Designing a nanobody against the antitoxin PezA

Target, PezA from Eubacteriales (possibly a single domain): MILGERIKLLRKTLNLSQSEFGKKLGITESAVCSYENNRRIPSEQVIMAICREFNVNRPWLMDDEKNDMFLPEPIGILDELIVQYNLNDTEMEILKNYLALSITEREEFIKTLKKIF

Starting nanobody: QVQLVESGGGLVQAGGSLRLSCAASGFTVSNYAMHWYRQAPGKEREWVAAIDPSGGETHYADSVKGRFTISRDNAKNTVYLQMNSLKPEDTAVYYCNVVQPGLSGRFYSYWGQGTQVTVSS

A model of the two together, with the target as the first chain:
């Protein structure tokens, strides 16, 4: 794939319209369209903005498919919590195991825990 | 809750064909771009193919273009990778992937467990 096709695939992967994609980057919908159709080559500043805003792996975007589209990032709501609150491995396992419990199991666990505190 | 389960991997001779399946739950596959990736031993994971939401436009890495076909069956909520003219360099664990928006405006990748494809010469 060439650069414009990779930008379009990135946008579709993020499930964004050209207008929404442009808004997040501070560029117009028309500019996004021109880049995706290879009518204009994005500046280095635009490329850096794409990578920064969407955590894109620059080698995937610019040169080769030997890489993931994105740099490593948390998966799902649990991974978002890990990043936002800087959870350590122990905290992550506790949270993962707690959320794996059914609603009833969590209620019983909390009831038991309240007897101690 | 997003879950992806790959299947259909195995051992196949060079020049052969194999079809991988990715059964999805927790979301509707036609509403999101769906991806296949692969990772050979000792190498970085690489992108292979994608199918766009709704209209289903397909995209391929240059190394697989013309040999692999991504498709989906919306009724089964399943994505496929038809792999033809297989080569030993296609040997890898193949992963299905979807990206979802998160709570803070960030995006998350969800991965299946992978399915092993081994192509013998």
């Amino acid at each position: 794939m060439i650069l414009g096709e990779r930008i379009k695939l990135l946008r579709k992967t993020l499930n964004l319209s050209q207008s929404e994609f442009g808004k997040k980057l501070g560029i117009t919908e028309s500019a996004v369209c021109s880049y995706e159709n290879n009518r204009r080559i994005p500046s280095e500043q635009v490329i850096m903005a794409i990578c920064r805003e969407f955590n894109v792996n620059r080698p995937w975007l610019m040169d080769d498919e030997k890489n993931d589209m994105f740099l490593p990032e948390p998966i799902g709501i649990l991974d978002e919590l890990i990043v936002q609150y800087n959870l350590n491995d122990t905290e992550m396992e506790i949270l993962k195991n707690y959320l794996a419990l059914s609603i009833t199991e969590r209620e019983e666990f909390i009831k038991t825990l309240k007897k101690i505190f | 809750q997003v879950q992806l389960v790959e299947s259909g991997g195995g051992l196949v001779q060079a020049g052969g064909s194999l079809r991988l399946s990715c059964a999805a739950s927790g979301f509707t596959v036609s509403n999101y771009a769906m991806h296949w990736y692969r990772q050979a031993p000792g190498k970085e994971r690489e992108w292979v193919a994608a199918i766009d939401p709704s209209g289903g436009e397909t995209h391929y890495a240059d190394s697989v273009k013309g040999r692999f076909t991504i498709s989906r069956d919306n009724a089964k909520n399943t994505v496929y990778l038809q792999m033809n003219s297989l080569k030993p360099e296609d040997t890898a664990v193949y992963y299905c992937n979807v990206v979802q928006p998160g709570l803070s405006g960030r995006f998350y990748s969800y991965w299946g467990q992978g399915t092993q494809v081994t192509v013998s010469s």

Residues are numbered sequentially along each chain, without antibody numbering. All structures and binding effects described here were computed, and none was measured.

The site centred on the PezA helix carrying Lys8, Leu9, Lys12, Thr13 and Leu14. In the starting model, the binder's His35, Ala50 and His59 gathered around Leu9, and His35 also hydrogen-bonded to Thr13. The binder's framework met the target loop from Glu65 to Asp68, while CDR3 reached target Leu14, Leu16, Phe54 and Phe70. Each round made substitutions in the current lead, initially this starting design.

1. Ala33 in CDR1, which grazed target Lys12 and Thr13, was changed to Asp, and Tyr110 in CDR3, which had no lasting contact, to Ser. On this prediction, the pair would make binding much weaker. The variant could not be placed reliably on PezA. Burying a carboxylate against the helix may have been costly, though Ser110 could share the blame.

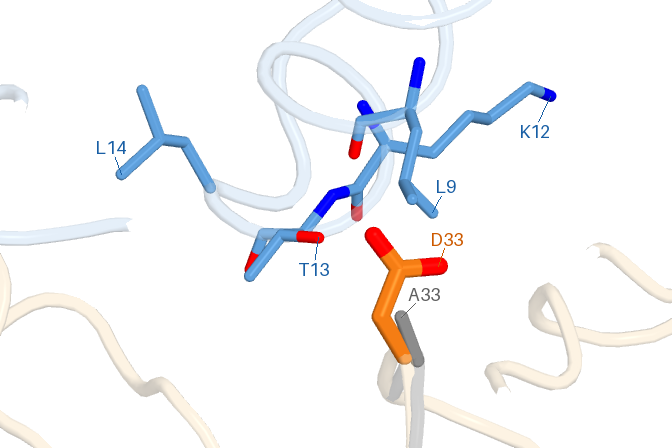
Ala33 to Asp overlaid on the earlier pose near target Lys12 and Thr13, with the old side chain gray, the new one orange and target residues blue. In every panel, a dashed line is a polar contact in that particular model; some don't hold up in repeat predictions, and the text doesn't count them.

2. Tyr32 in CDR1 went to Arg and Tyr108 in CDR3 to Leu; they had only brushed target Asn15 and Glu80, respectively. The pair was predicted to be binding-neutral and was not kept. Arg32 stayed peripheral, while the binder shifted and Leu108 settled against target Asp79, Ile82 and Val83. Binder Trp47 lost target Glu65, so one contact may simply have been traded for another.

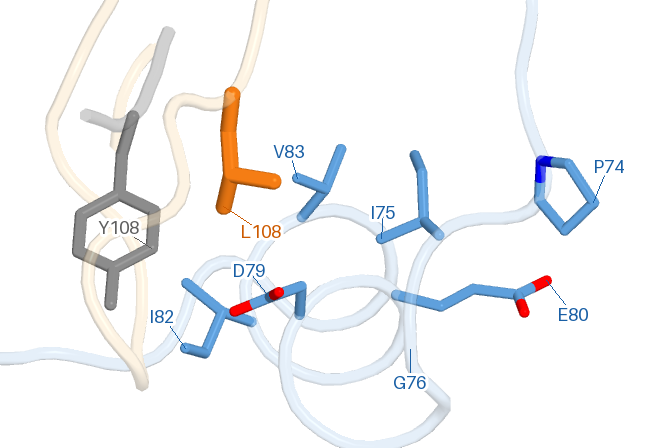
Tyr108 to Leu beside target Asp79, Glu80, Ile82 and Val83.

3. Gly102 went to His and Tyr110 to Trp, at CDR3 positions without a persistent partner. The variant's affinity was estimated to be close to that of the current lead, which stayed. Neither larger side chain engaged PezA, suggesting that both had room but nothing to grip.

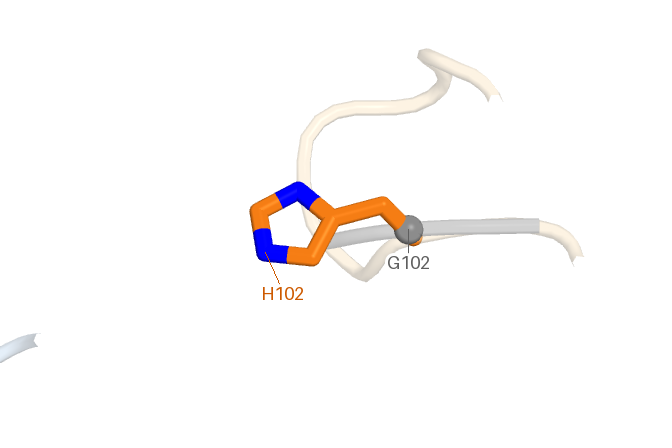
Gly102 to His, with the old binder overlaid on the new pose and no target residue near enough to draw.

4. Arg106 in CDR3, lightly touching target Glu73, was changed to Lys. Under this substitution, predicted binding was unaffected, and Arg was retained. Lys106 found no stable partner, although the binder moved somewhat. Exchanging one positive residue for another at so loose a contact apparently mattered little.

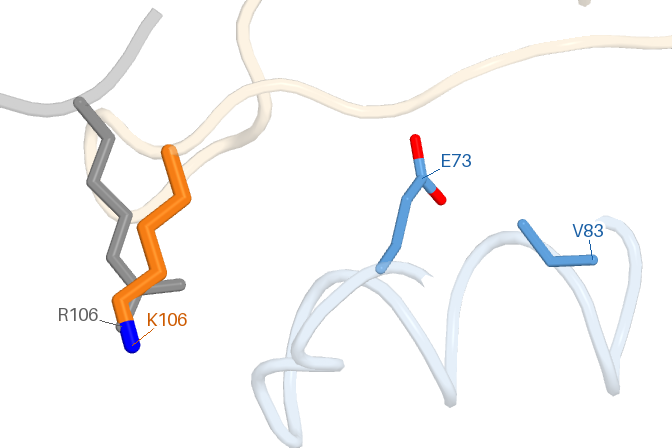
Arg106 to Lys near target Glu73 and Val83.

5. Tyr32 went to Glu and Arg106 to Gly, again altering the faint contacts with target Asn15 and Glu73. The variant performed on par with the current lead in the calculation and was set aside. Glu32 still skimmed Asn15, and Gly106 held nothing. Neither original side chain seemed to contribute much in this arrangement.

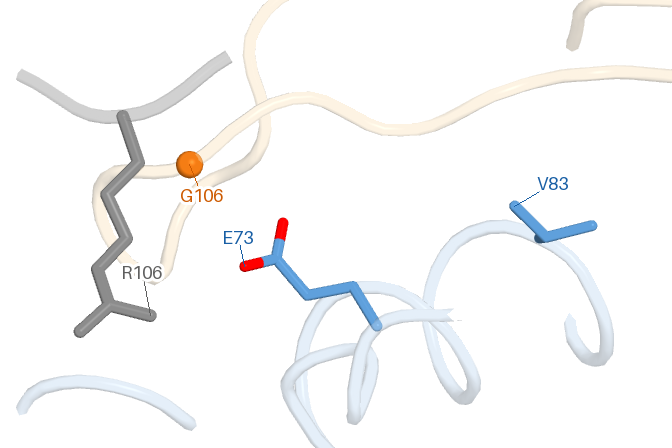
Arg106 to Gly near target Glu73 and Val83.

6. Ala33, just within reach of target Lys12 and Thr13, was changed to Val. This left the nanobody a stronger predicted binder, and the variant became the current lead. Val33 fitted against both residues, and as the binder shifted, its Asp52 formed a salt bridge with Lys12. The small branched side chain probably filled a gap over the helix.

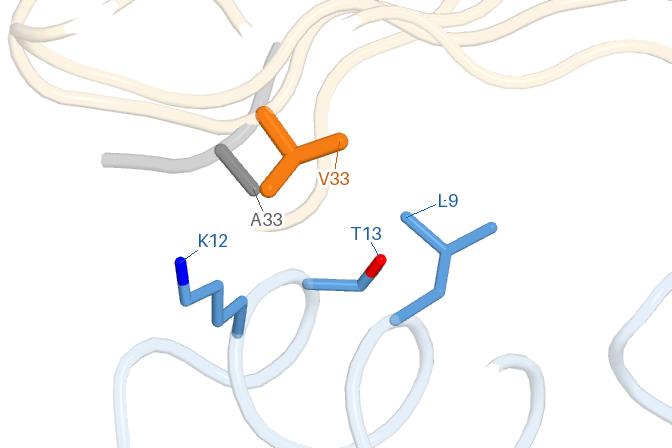
Ala33 to Val beside target Leu9, Lys12 and Thr13.

7. Ala50 in CDR2, resting on target Leu9, went to Ile, and Leu103 in CDR3, now against target Met92, went to Val. On this prediction, the pair would make binding much weaker, so it was dropped. No dependable complex emerged. Ile may have overfilled the space beside Leu9, but Val103 was not tested separately.

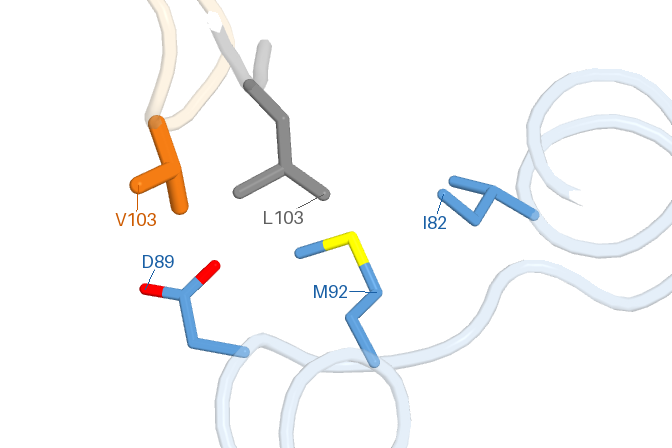
Leu103 to Val overlaid on the earlier pose near target Ile82, Asp89 and Met92.

8. Val99 in CDR3, which lay on target Thr13, went to Ser, and Tyr108, by now against target Asp79, Ile82 and Val83, went to Ile. The pair was a large predicted loss for binding and was discarded. The binder's position became uncertain. Since Leu had been tolerated at 108, I suspect the loss of nonpolar cover over Thr13, though the branching of Ile might also have fitted poorly.

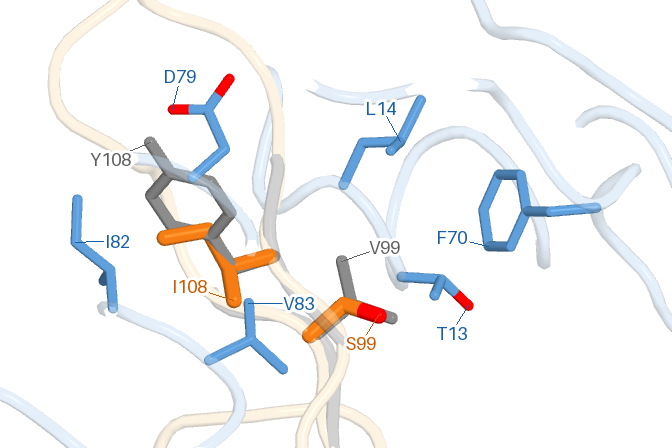
Val99 to Ser and Tyr108 to Ile overlaid on the earlier pose, with target Thr13, Phe70, Asp79, Ile82 and Val83.

9. Ala50, against target Leu9, went to Gln, and Tyr110, now grazing target Val83 and Asn86, also went to Gln. Affinity was estimated to be far lower than that of the current lead, which stayed. The model offered no convincing placement. Together with round 7, this suggested little room at position 50, although both tests included a second substitution.

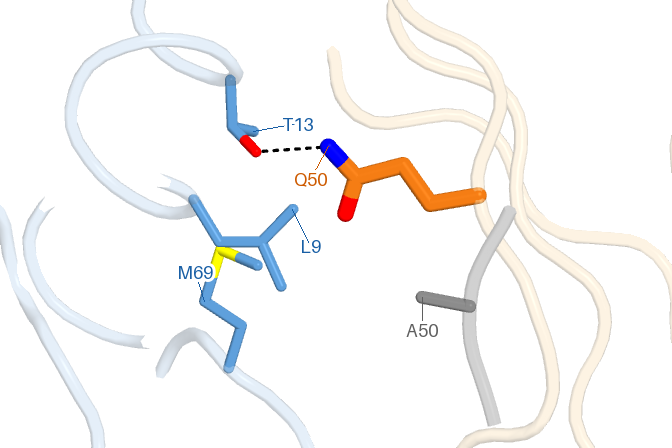
Ala50 to Gln near target Leu9, Thr13 and Met69.

10. Tyr32, now lying against target Asn15, went to Glu, and Phe107 in CDR3, nestled among target Leu14, Leu16 and Phe54, went to Tyr. Under these substitutions, predicted binding was much worse, and neither was kept. Glu32 hydrogen-bonded to Asn15, but Tyr107 retained only Leu14. Glu32 had seemed harmless in round 5, so the likelier cause was an added hydroxyl that the nonpolar patch could not accommodate.

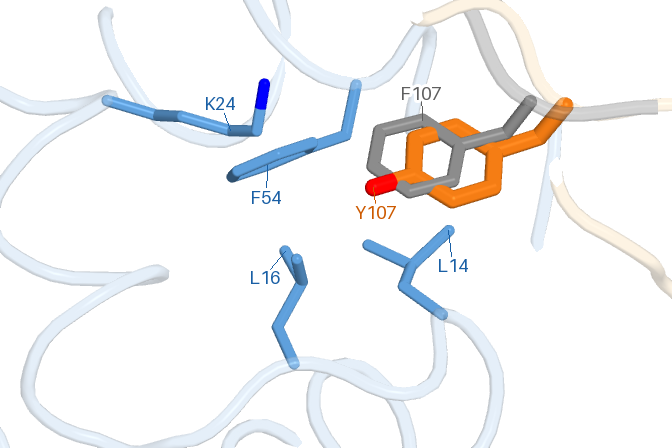
Phe107 to Tyr among target Leu14, Leu16, Lys24 and Phe54.

11. Phe107, on that same patch, was changed to Ile alone. The variant performed worse than the current lead in the calculation and was dropped. Ile107 kept target Leu14 and reached Phe70, but gave up Leu16 and Phe54. Being hydrophobic was evidently insufficient; the flat ring probably spanned the patch better.

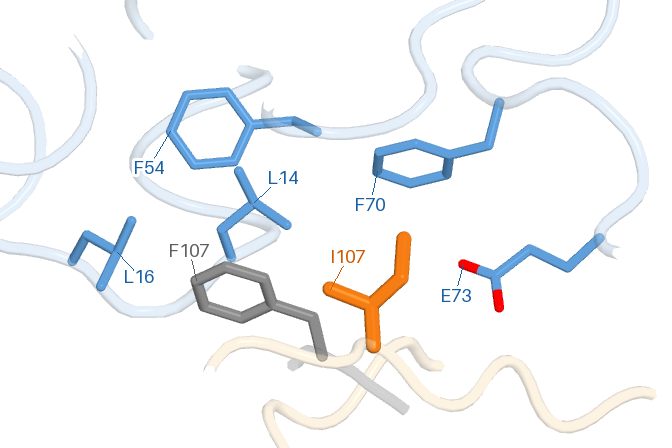
Phe107 to Ile among target Leu14, Leu16, Phe54 and Phe70.

12. His35 in CDR1, which touched and hydrogen-bonded to target Thr13, went to Tyr, and the marginally engaged Tyr110 went to Gln. This left the nanobody a much weaker predicted binder, so the current lead stood. No reliable binding mode was found. Tyr35 would plausibly crowd the helix and break the hydrogen bond, but Gln110, also present in round 9, could not be cleared.

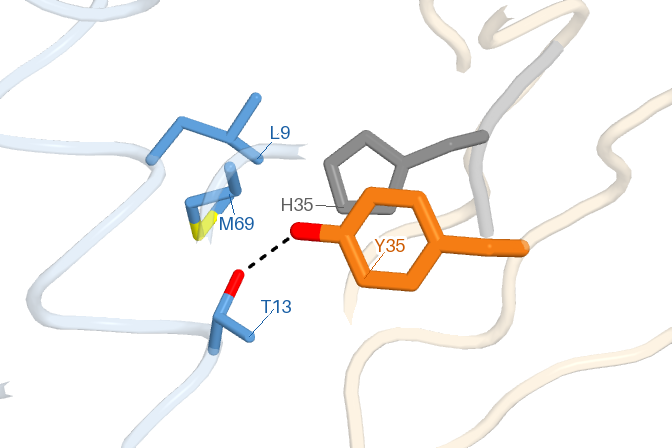
His35 to Tyr near target Leu9, Thr13 and Met69.

13. Pro101 in CDR3, which had no consistent contact, went to Arg, and Leu103, against target Met92, went to Ser. On this prediction, the pair would make binding stronger, and it was carried into the new lead. The binder shifted, Ser103 lay free, and Arg101 approached the similarly charged target Lys24. These contacts did not explain the gain; removing the proline may have let the loop rearrange.

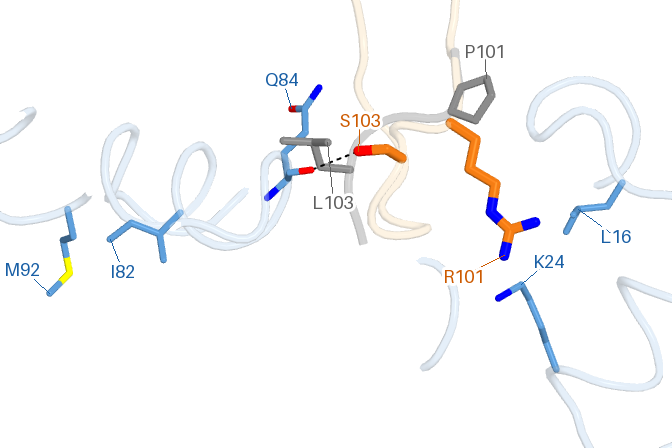
Pro101 to Arg and Leu103 to Ser, with target Leu16, Lys24, Ile82 and Met92.

14. Arg106, now salt-bridged to target Glu73, went to Lys, and Phe107, still on target Leu14, Leu16 and Phe54, went to Asn. The pair was a predicted gain for binding and became the current lead. After another shift, Lys106 lay along target Glu73, salt-bridged to Asp79 and hydrogen-bonded to the Pro74 backbone. Asn107 bonded to the Phe54 backbone and touched Phe70. Binder Arg101 now covered Leu14 and Phe54, which may have made the Phe107 ring dispensable. Lys106 had been neutral in round 4, but in a different background, so the credit could not be divided.

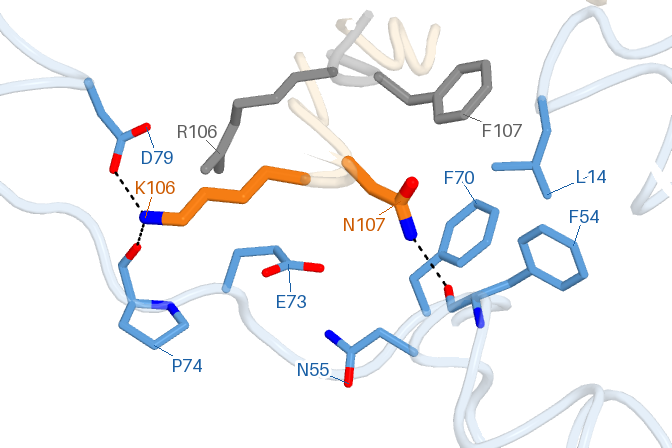
Arg106 to Lys and Phe107 to Asn, with target Phe54, Phe70, Glu73, Pro74 and Asp79.

15. Val33, against target Lys12 and Thr13, went to Asp, and Asn107, bonded to the target's Phe54 backbone, went back to Phe. Affinity was estimated to be far lower than that of the current lead, and the variant was rejected. As in round 1, a design carrying Asp33 had no trustworthy placement. That pointed to the charge at the helix, although losing the Asn107 hydrogen bond may have contributed.

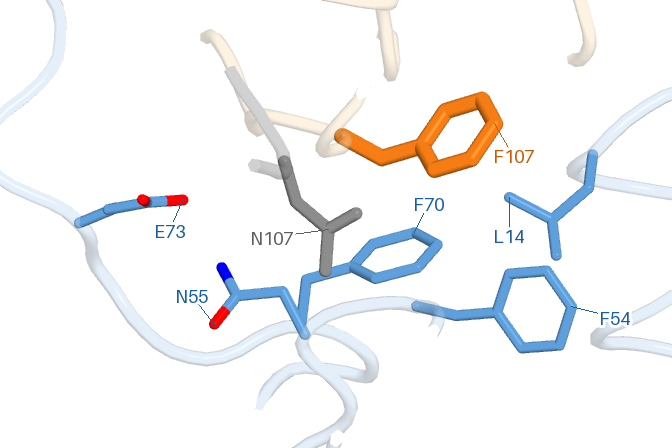
Asn107 to Phe near target Leu14, Phe54 and Phe70.

16. Asp52 in CDR2, salt-bridged to target Lys12, went to Phe, and Lys106, which held target Glu73, Pro74 and Asp79, went to Tyr. Under these substitutions, predicted binding was much worse, and both were dropped. Phe52 spread over target Lys8, Leu9 and Lys12, but binder Ala50 and His59 lost Leu9, and Tyr106 merely brushed Glu73. The new ring contacts apparently could not replace the charge pairing.

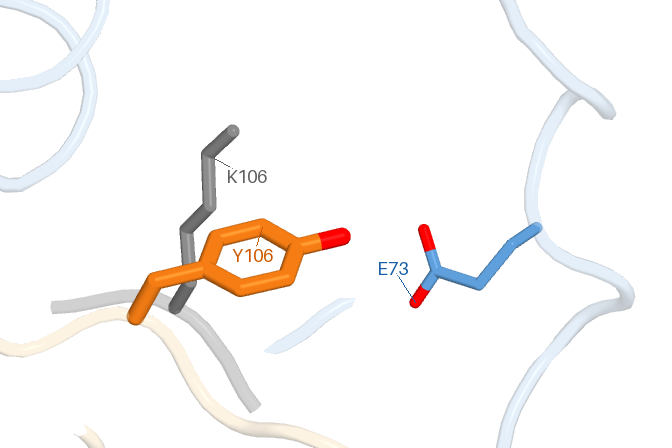
Lys106 to Tyr near target Glu73, with the old binder overlaid on the new pose.

17. Lys106 went to Gly and Asn107 to Tyr, at the positions bonded to target Asp79 and the Pro74 and Phe54 backbones. The variant performed far worse than the current lead in the calculation and was not kept. Gly106 engaged nothing, and Tyr107 touched target Leu14 while binder Arg101 lost it. Gly106 had been tolerated in round 5, but here the pair removed a polar network that probably anchored the loop.

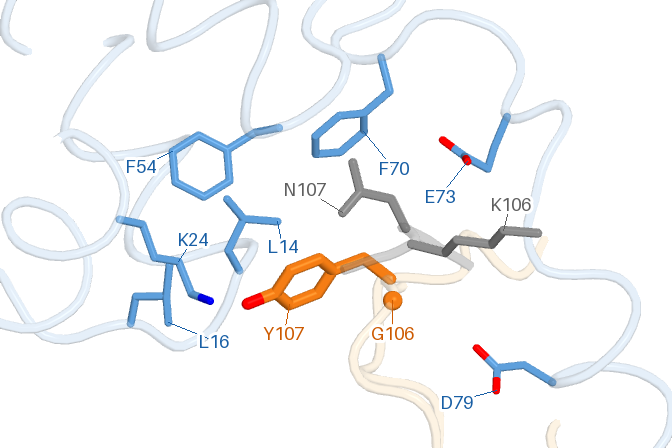
Lys106 to Gly and Asn107 to Tyr, with target Leu14, Phe54, Glu73 and Asp79.

18. Val33, seated on target Lys12 and Thr13, was changed to Ile. This left the nanobody a much weaker predicted binder, so Val stayed. Ile33 touched the same residues, but binder Ala50 lost target Leu9 and Lys106 lost its packing against Glu73. One extra carbon may have been enough to wedge the surfaces apart.

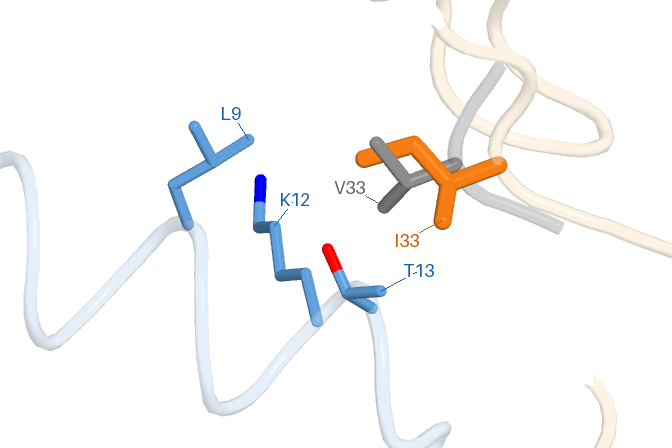
Val33 to Ile beside target Leu9, Lys12 and Thr13.

19. Tyr108, which now rested on target Asp79 and hydrogen-bonded to it, was changed to Lys. On this prediction, the substitution would make binding weaker, and it was not adopted. Despite its complementary charge, Lys108 made no sustained contact, and binder Lys106 slipped off target Glu73. The ring may have been steadying this stretch of CDR3 in a way a flexible chain could not.

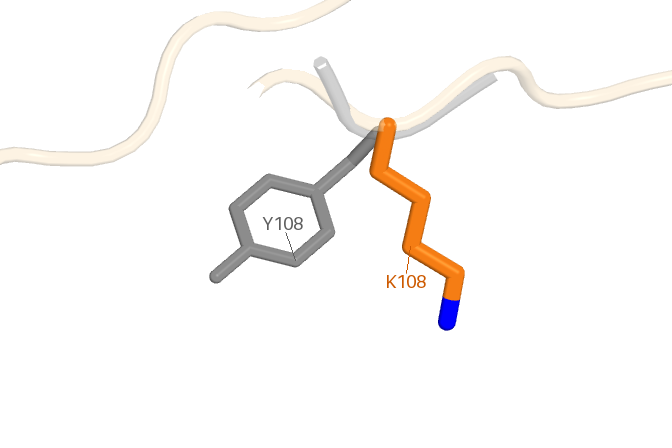
Tyr108 to Lys, with the old binder overlaid on the new pose and no target residue near enough to draw.

The best design was the one from round 14, carrying Val33, Arg101, Ser103, Lys106 and Asn107. It was predicted to bind far better than the start, with a confidently modelled interface.

Final nanobody: QVQLVESGGGLVQAGGSLRLSCAASGFTVSNYVMHWYRQAPGKEREWVAAIDPSGGETHYADSVKGRFTISRDNAKNTVYLQMNSLKPEDTAVYYCNVVQRGSSGKNYSYWGQGTQVTVSS

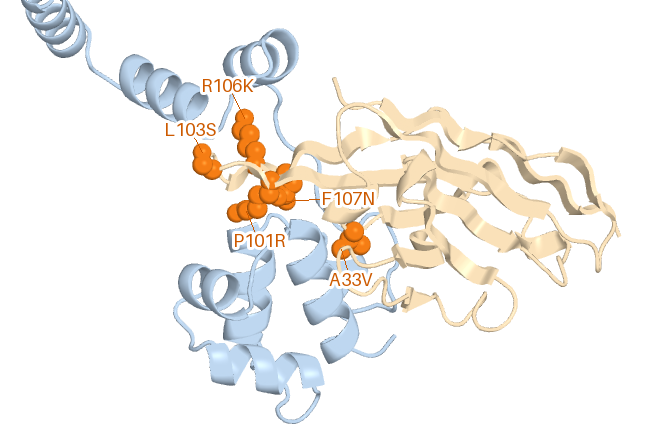
The whole final complex, with PezA pale blue, the binder pale orange and side chains that differ from the start as orange spheres.

The predictions favored a close, uncrowded fit over PezA's Leu9, Lys12 and Thr13. The clearest preference was for Val at binder position 33, where Ala appeared too small, Ile too large and Asp poorly suited. Around it they favored keeping His35 bonded to target Thr13, a small Ala50 against Leu9, an acidic Asp52 facing Lys12 and a nonpolar Val99, though these were tested only in paired substitutions. The binder's framework residues Tyr37, Glu44, Arg45, Trp47 and Trp111 held the target's Glu65 to Met69 loop and were never varied.

In CDR3, the predictions favored covering target Leu14 and Phe54, first with Phe107 and later with Arg101, alongside an Asn107 bonded to the Phe54 backbone. In that later arrangement, the acidic patch of target Glu73 and Asp79 was best met by Lys106 and Tyr108. They argued against extra bulk over the helix, Tyr or Ile at 107, and replacing an established hydrogen bond or salt bridge merely because another side chain looked complementary.